# Supplementary Note: Sequential Mutations in a Minibinder against an Actinomycete Transketolase Domain

The target is a transketolase N-terminal domain-containing protein from Actinomycetes; the sequence used may be one domain of it. Every structure and binding outcome described here is a computational prediction, not a laboratory measurement.

Target sequence: MSGAPGGARLGGSLSVADLLAVLYGEVLRQPTGDGASSGDRDYLILGKGHASAALYAALAATGVIPEAEPGTYRQDGSRLAGHPLRRLPGVDFAAGGPGYGLSLGLGVALAGRRYGYDNRAFVVLGDGELQEGSTWEAAMAAAHLGADNLVAVVDRNGWQGDRRTEDRVALEPLADKWTGFGWDVLRIDGHDHGQIRRALDGPVRPGRPTVVIARTVAARGVPGLHDTRRGNSAVLDAEARRLALAALAGERP

Starting minibinder, 89 residues: HDLDDFKDIFEDSPGFDPRQKELLEKLFEDLKDNDDNPEDFEKFARKFYDDYKDDFDKFSMILFLALLFGFMASFGFDVEDFDDFLDDF

A model of the two together, with the target as the first chain:
């Protein structure tokens, strides 16, 4: 099997890279300096359980985050050889276990609404989070409370480890499930930056939270190189893939 | 254990300074040591706010409220009770 378990993990880690590149580069309003302590900003909750060296390397290579030594970034608070690791800049919560991300995002959305802010909460979810009952409890509450400043972003890559999600615990018909819970549903190509930006920074339906279901490819291999054209992408895609593989070689649990 | 998961969440958040993390740990230990009744939860959270609100800026206060709401939702508390609680802030 080409891409054995290691390849599947790499593909899963890279599927979210275009979504994060657009979030960091074009959507999130996260002021720094004098405004950094203000609550009137956008918030990012990384509910997907995979923050990996490949993801950090891909974001650094595209300029979304500053370049750093490989393996210096982790979202789960773990340590490497006794040294604390840096978190991704601009991630306000990284849920340590599945099922908490959407609840935290809802909390941010409601708190900001109480202060009268024009803030938004973005929650990145993977297939595994959608198999947790607590995610759907939060989805039901969000719709009931009219949290229209809450945006769930589903990295729909179809994999959980080395198995297809639909072969483990099927999620389809996923869009209908969100609709039935009272959410406004958008479907996009999760590797098309224009579609990502329009969905994440576009108009919302008042009184309804929004879910963006992003079709992604686990083995795509090319994280968000914004200025890459199709005619030149093979060389740049291979380079980004090599950088991501090198970063994964340094990752530790 | 769910409380340990919440401790990890705020300990890893860049939105809280060390003083705020210490205060949050005390609050969540108090919540663990008492019953899971929403009325007792509201009482502990309100007292914490009254005692320590000046230790939090607007940004960290939003993160604090998000942790409280996430905790309530994770333990099956009625989110409408928390919405009423937020009206006092």

In the modelled complex, the binder's helix 4 lies at the center. Its Phe59 packs on the target's Ser37, Arg41 and Tyr43, while Ile62 and Leu65 reach the target's Ala111 and Tyr115, and Ala66 fits against the target's Phe93, Gly107 and Val108. Helix 1 adds Asp5 and Phe6 at the target's Tyr100 and Ile9 at its Phe93 and Leu104. Helix 5 closes the far edge, with Val79 on the target's Ala141 and Leu145 and Leu86 on its Arg114. This design is the first template; a mutation is carried forward only when its round yields a new template.

## 1. Round 1: Phe6Arg/Asp12Gln

Here Phe6Arg/Asp12Gln is examined. In helix 1 of the binder, Phe6 packs on the target's Tyr100, while Asp12 has no lasting contact. Binding to the target is predicted to be diminished by the pair, and the template stays. The variant's pose is too uncertain to describe new contacts. Replacing an aromatic ring with a charged chain beside Tyr100 may contribute, but the two mutations are not separated.

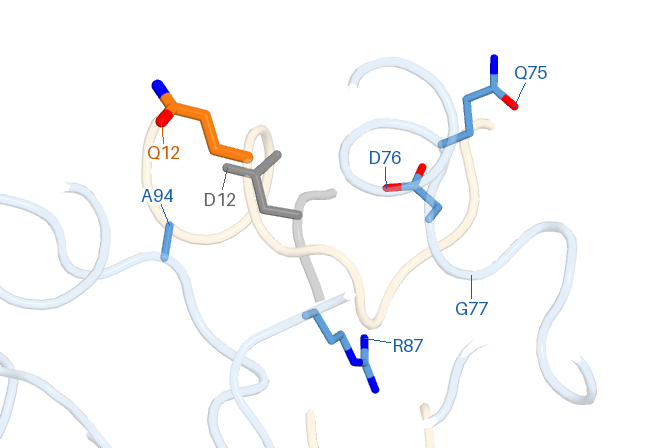
Close-up of Asp12Gln, with the old side chain gray, the new one orange and the target's Gln75, Asp76, Gly77, Arg87 and Ala94 blue. Dashes in these pictures mark polar contacts in a single prediction; the text goes by what most predictions agree on, which may be fewer bonds.

## 2. Round 2: Ala66Leu/Glu80Lys

Ala66, in the binder's helix 4, packs on the target's Phe93, Gly107 and Val108; Glu80, in helix 5, makes no lasting contact. As a variant of the template, Ala66Leu/Glu80Lys is a weaker predicted binder of the target, so it is set aside. No reliable pose shows where the new side chains go. Leucine's extra bulk may suit this close-packed spot poorly, though Glu80Lys could also matter.

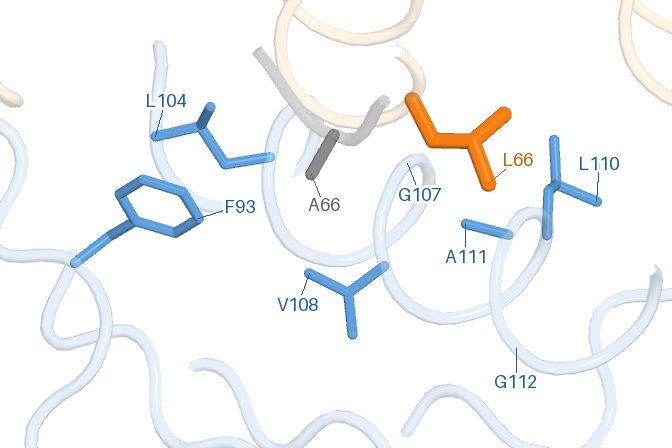
Close-up of Ala66Leu, laid onto the earlier design's pose, with the target's Phe93, Leu104, Gly107, Val108, Leu110, Ala111 and Gly112.

## 3. Round 3: Ser74Leu

Ser74 sits in the binder's helix 4 and packs on the target's Tyr100. The binder with Ser74Leu is computed to be a weaker hit than the template, which remains in place. The new pose is not dependable enough to list contacts. One possible reason is that leucine is larger than serine and lacks its hydroxyl.

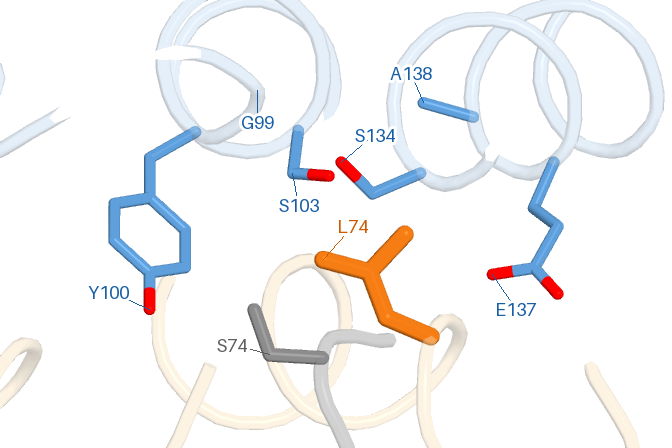
Close-up of Ser74Leu near the target's Gly99, Tyr100, Ser103, Ser134, Glu137 and Ala138.

## 4. Round 4: Ser74Ala

The same serine, packed on the target's Tyr100, is now replaced by a smaller, nonpolar residue. Predicted binding with Ser74Ala worsens, and the template is kept. Again the contacts cannot be read with confidence. Alanine removes the hydroxyl without adding bulk, so lost polarity is a plausible factor here, and it is a loss that leucine shares.

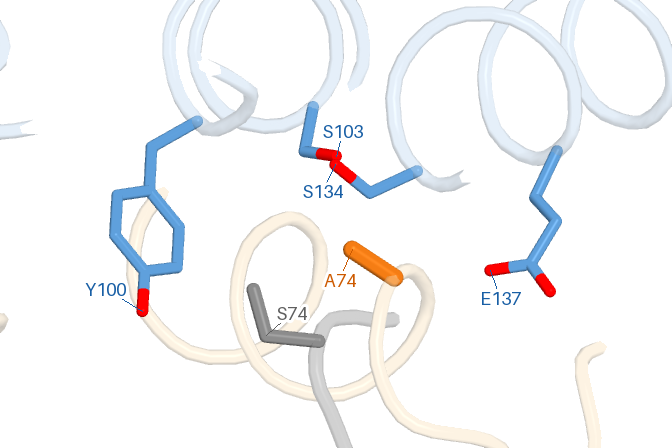
Close-up of Ser74Ala, laid onto the earlier design's pose, with the target's Tyr100, Ser103, Ser134 and Glu137.

## 5. Round 5: Ser13Asp

Ser13 lies in the loop after the binder's helix 1, where its side chain hydrogen-bonds to the backbone of the target's Asp92. Binding to the target under Ser13Asp is predicted to be impaired, and the template is unchanged. The variant has no pose firm enough to interpret. A likely contributor is the negative charge placed close to the target's own Asp92.

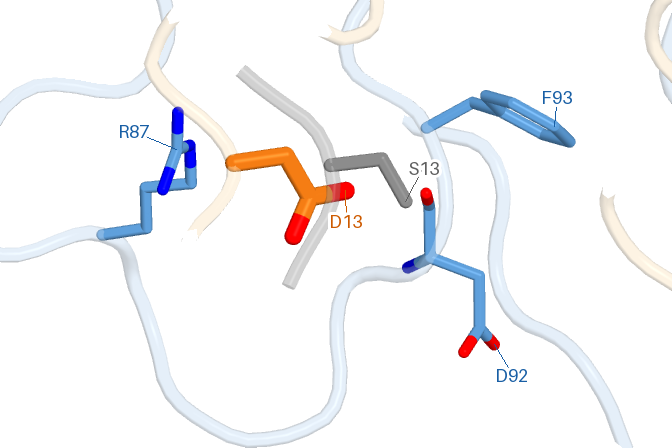
Close-up of Ser13Asp, laid onto the earlier design's pose, with the target's Arg87, Asp92 and Phe93.

## 6. Round 6: Ala66Lys

Here Ala66Lys is examined, at the helix 4 position that packs on the target's Phe93, Gly107 and Val108. Binding to the target is predicted to be strongly diminished by it, and the template stands. The new contacts remain unresolved. Lysine is both long and charged, which probably fits badly where a small nonpolar side chain sat.

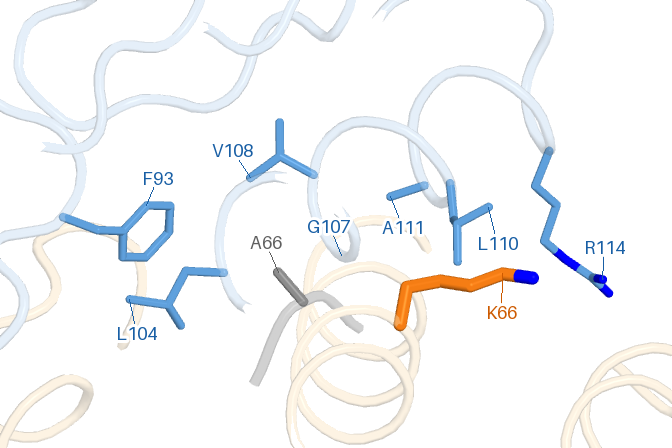
Close-up of Ala66Lys with the target's Phe93, Leu104, Gly107, Val108, Leu110, Ala111 and Arg114.

## 7. Round 7: Phe59Tyr/Asp84Lys

Phe59, in the binder's helix 4, packs on the target's Ser37, Arg41 and Tyr43; Asp84, in helix 5, has no lasting contact. As a variant of the template, Phe59Tyr/Asp84Lys is a far stronger predicted binder of the target, and both mutations are carried forward.

Tyr59 keeps the old packing, extends it to the target's Arg87 and Asp92, and hydrogen-bonds to Asp92. Its backbone also bonds to that of Ser37. Lys84 still touches nothing steadily. Elsewhere, Pro14 now packs on the target's Val91 and Phe69 on its Ser103, while Asp5 loses its hydrogen bond to Tyr100. Tyrosine's added hydroxyl offers a reasonable explanation, but the pair is not separated.

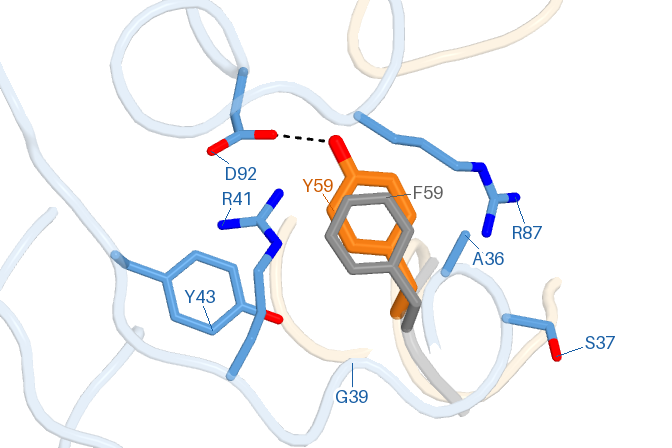
Close-up of Phe59Tyr with the target's Ala36, Ser37, Gly39, Arg41, Tyr43, Arg87 and Asp92.

## 8. Round 8: Lys58Glu/Leu63Gln

Both positions are in the binder's helix 4. Lys58 only grazes the target's Ser37, Ser38, Tyr115 and Tyr117, whereas Leu63 packs on its Tyr43 and Phe93. The binder with Lys58Glu/Leu63Gln is computed to be a much weaker hit than the template, which is retained.

Glu58 gains a hydrogen bond and packing at the target's Tyr117, and Gln63 bonds to the backbone of Asp92 but gives up Tyr43. Pro14 also loses Val91. The new polar contacts do not compensate in the prediction, perhaps because glutamine is a poorer match than leucine for an aromatic surface; the two effects remain entangled.

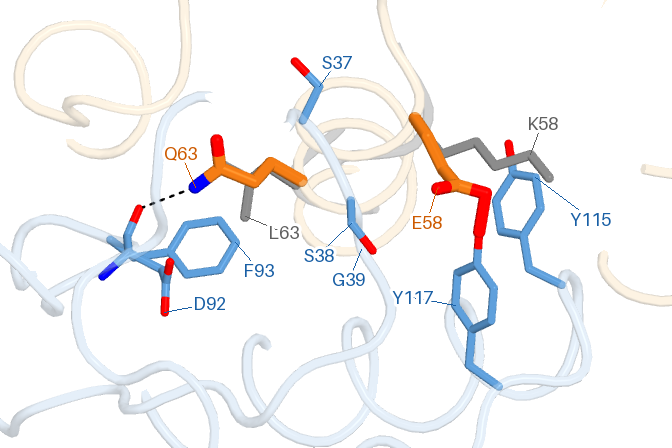
Close-up of Lys58Glu/Leu63Gln with the target's Ser37, Ser38, Gly39, Asp92, Phe93, Tyr115 and Tyr117.

## 9. Round 9: Leu86Glu

Leu86, in the binder's helix 5, packs on the target's Leu110 and Arg114. Predicted binding with Leu86Glu worsens, and the template is not replaced. Glu86 has only faint contact with the same two residues. Ser13 shifts its hydrogen bond from the backbone of Asp92 to that of Ala94, and Asp5 and Ser74 gain bonds to the target's Tyr100 and Ser103. The likely cost is leucine's nonpolar packing, which the charged side chain does not replace even with Arg114 nearby.

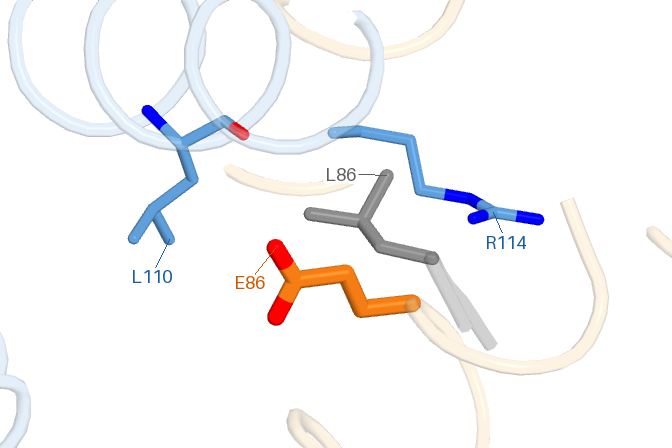
Close-up of Leu86Glu with the target's Leu110 and Arg114.

## 10. Round 10: Phe16Tyr/Tyr59Phe

Phe16, in a binder loop, has no lasting contact with the target. Tyr59 packs on the target's Ser37, Arg41, Tyr43, Arg87 and Asp92 and hydrogen-bonds to Asp92. Binding to the target under Phe16Tyr/Tyr59Phe is predicted to be severely impaired, so neither mutation is kept. The pose is too unsure to give new contacts. Loss of the hydroxyl at position 59 fits the result, but Phe16Tyr may share the blame.

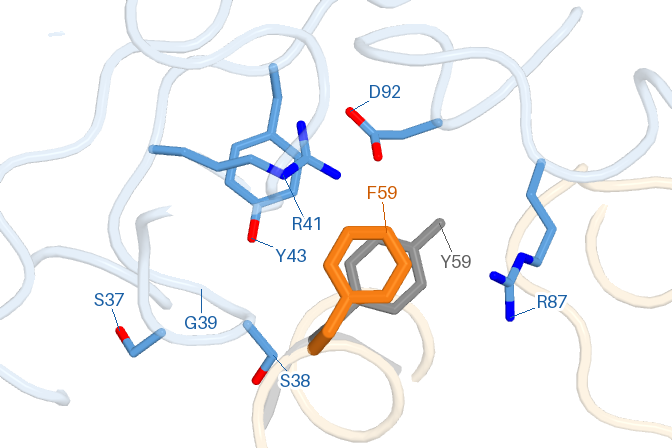
Close-up of Tyr59Phe with the target's Ser37, Ser38, Gly39, Arg41, Tyr43, Arg87 and Asp92.

## 11. Round 11: Gln20Val/Leu67Asp

Here Gln20Val/Leu67Asp is examined. Gln20, in helix 2, makes no lasting contact, while Leu67, in helix 4, packs on the target's Phe93. Binding to the target is predicted to be greatly diminished by the pair, and the template holds its place. No new contacts can be assigned. A charged aspartate is an unlikely partner for the phenylalanine ring, although Gln20Val is not ruled out as a cause.

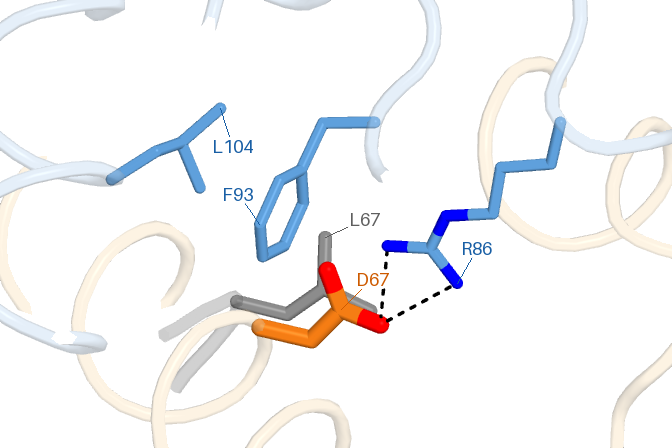
Close-up of Leu67Asp with the target's Arg86, Phe93 and Leu104.

## 12. Round 12: Ser13Asp/Pro14Asp

In the loop after the binder's helix 1, Ser13 hydrogen-bonds to the backbone of the target's Asp92 and Pro14 packs on its Val91. As a variant of the template, Ser13Asp/Pro14Asp is a far weaker predicted binder of the target and is dropped.

Asp13 forms a salt bridge with the target's Arg86, and Asp14 bonds to the backbone of Arg87. Meanwhile Asp57, Ile62 and Phe69 lose packing on the target's Ser37, Val108 and Ser103. The new charge pairing evidently does not offset the losses in the model; two added negative charges near Asp92 may be part of the cost.

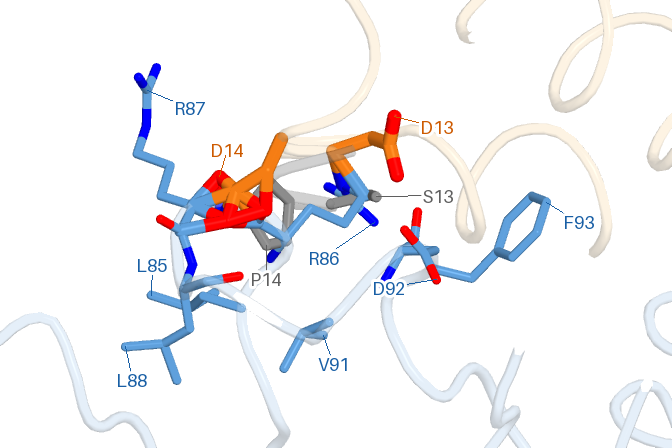
Close-up of Ser13Asp/Pro14Asp with the target's Leu85, Arg86, Arg87, Leu88, Val91, Asp92 and Phe93.

## 13. Round 13: Phe16Gly

Phe16 is considered alone here; it has no lasting contact with the target. The binder with Phe16Gly is computed to be a much weaker hit than the template, which continues unchanged. Gly16 makes no steady contact either. Ile9, Ile62 and Ala66 lose packing on the target's Leu104, Tyr115 and Val108, while Phe10 gains Phe93. Direct contacts at position 16 do not explain the drop; the missing bulky side chain may matter within the binder itself.

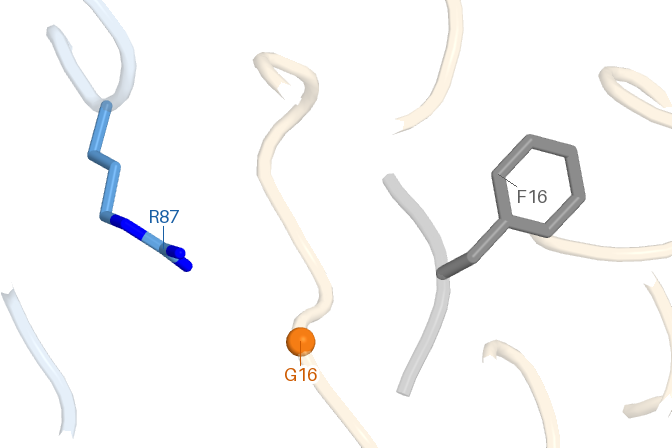
Close-up of Phe16Gly, with the old binder laid onto the new pose and the target's Arg87 drawn.

## 14. Round 14: Gly15Asp/Leu67Tyr

Gly15, in the binder's loop, just brushes the target's Asp92, and Leu67, in helix 4, packs on its Phe93. Predicted binding with Gly15Asp/Leu67Tyr worsens markedly, and the template stays. The variant's contacts cannot be trusted. Tyrosine is larger and more polar than leucine, which may disturb the packing, but Gly15Asp is an equally open explanation.

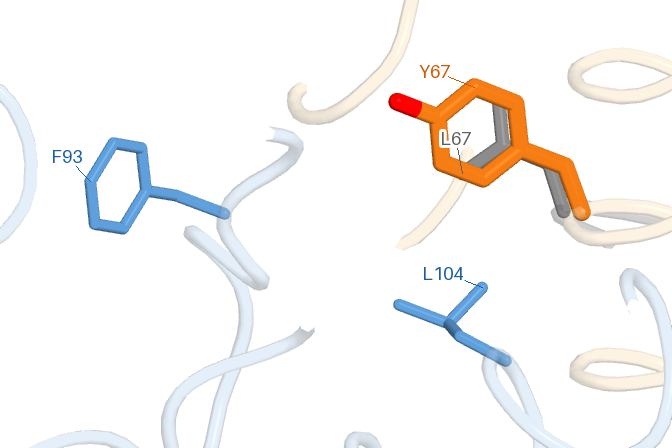
Close-up of Leu67Tyr with the target's Phe93 and Leu104.

## 15. Round 15: Lys58Pro

Lys58, beside Tyr59 in the binder, lightly touches the target's Ser37, Ser38, Tyr115 and Tyr117. Binding to the target under Lys58Pro is predicted to be improved, and the mutation joins the template. Pro58 still makes only light contact, now with Ser37, Ser38, Gly39 and Tyr117, while Ile9 gains packing on the target's Ala95. These small changes hardly account for the gain; proline's rigidity is one possible reason.

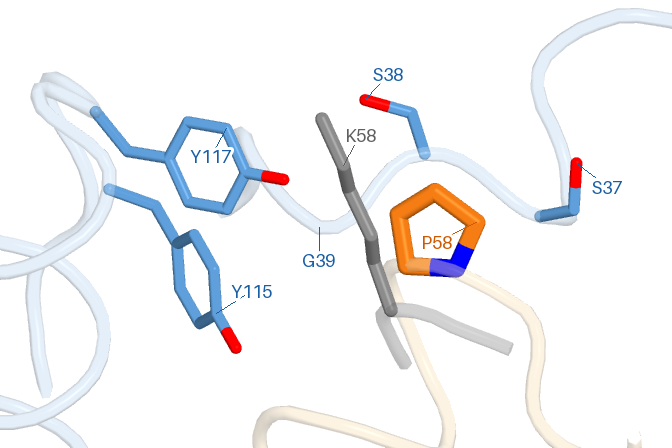
Close-up of Lys58Pro with the target's Ser37, Ser38, Gly39, Tyr115 and Tyr117.

## 16. Round 16: Ser13Asp/Tyr59Thr

Here Ser13Asp/Tyr59Thr is examined. Ser13 hydrogen-bonds to the backbone of the target's Asp92 and packs on Phe93; Tyr59 packs on Ser37, Arg41, Tyr43 and Asp92 and hydrogen-bonds to Asp92. Binding to the target is predicted to be heavily diminished by the pair, and the template is kept.

Asp13 merely skims Arg87, Asp92 and Phe93, and Thr59 is left with a hydrogen bond to the backbone of Ala36. Pro14 and Asp57 also lose packing on Val91 and Ser37. Threonine is probably too small to replace the tyrosine ring, though Ser13Asp contributes an unknown share.

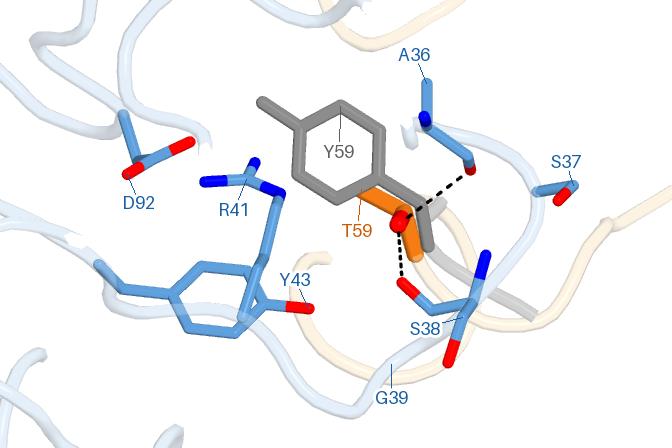
Close-up of Tyr59Thr with the target's Ala36, Ser37, Ser38, Gly39, Arg41, Tyr43 and Asp92.

## Overall best design

The best design is the template from round 15, carrying Lys58Pro, Phe59Tyr and Asp84Lys. It is predicted to bind far better than the starting design, and its modelled interface is well defined.

Final sequence: HDLDDFKDIFEDSPGFDPRQKELLEKLFEDLKDNDDNPEDFEKFARKFYDDYKDDFDPYSMILFLALLFGFMASFGFDVEDFDKFLDDF

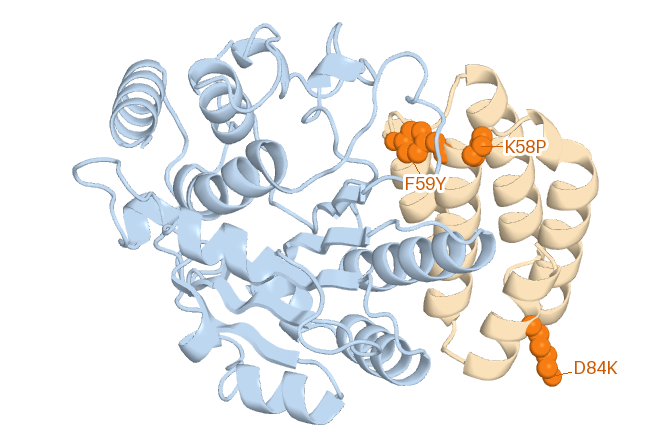
The whole final complex, with the target pale blue, the binder pale orange and the side chains that differ from the start shown as orange spheres.

## What this target favors in a binder

The predictions favor a tyrosine at binder position 59, where its ring packs on the target's Ser37, Arg41 and Tyr43 and it hydrogen-bonds to Asp92. Phenylalanine and threonine both fare far worse there, though each is tested with a second mutation. Proline at neighboring position 58 is favored over lysine on its own evidence; glutamate there is tested only alongside Leu63Gln.

Around the target's Phe93, Gly107 and Val108, the binder does best with nonpolar side chains of fitting size. Position 66 favors alanine: lysine alone is far worse, and leucine also loses, but in a pair. Leucine is favored at 67, with the same doubt about paired mutations, and at 86, where glutamate alone is worse. Serine is favored at 74 over both alanine and leucine.

In the loop facing Asp92, serine at 13 is preferred: aspartate is worse alone and far worse in two pairs, even when it gains a salt bridge. Phe16 deserves keeping despite its lack of target contact, since glycine alone is far worse. Overall, the predictions advise against placing charges in the nonpolar contacts or extra acids near Asp92, and against counting a new polar contact as a gain when established packing is lost. The role of Lys84 remains open, because it is never tested apart from Tyr59.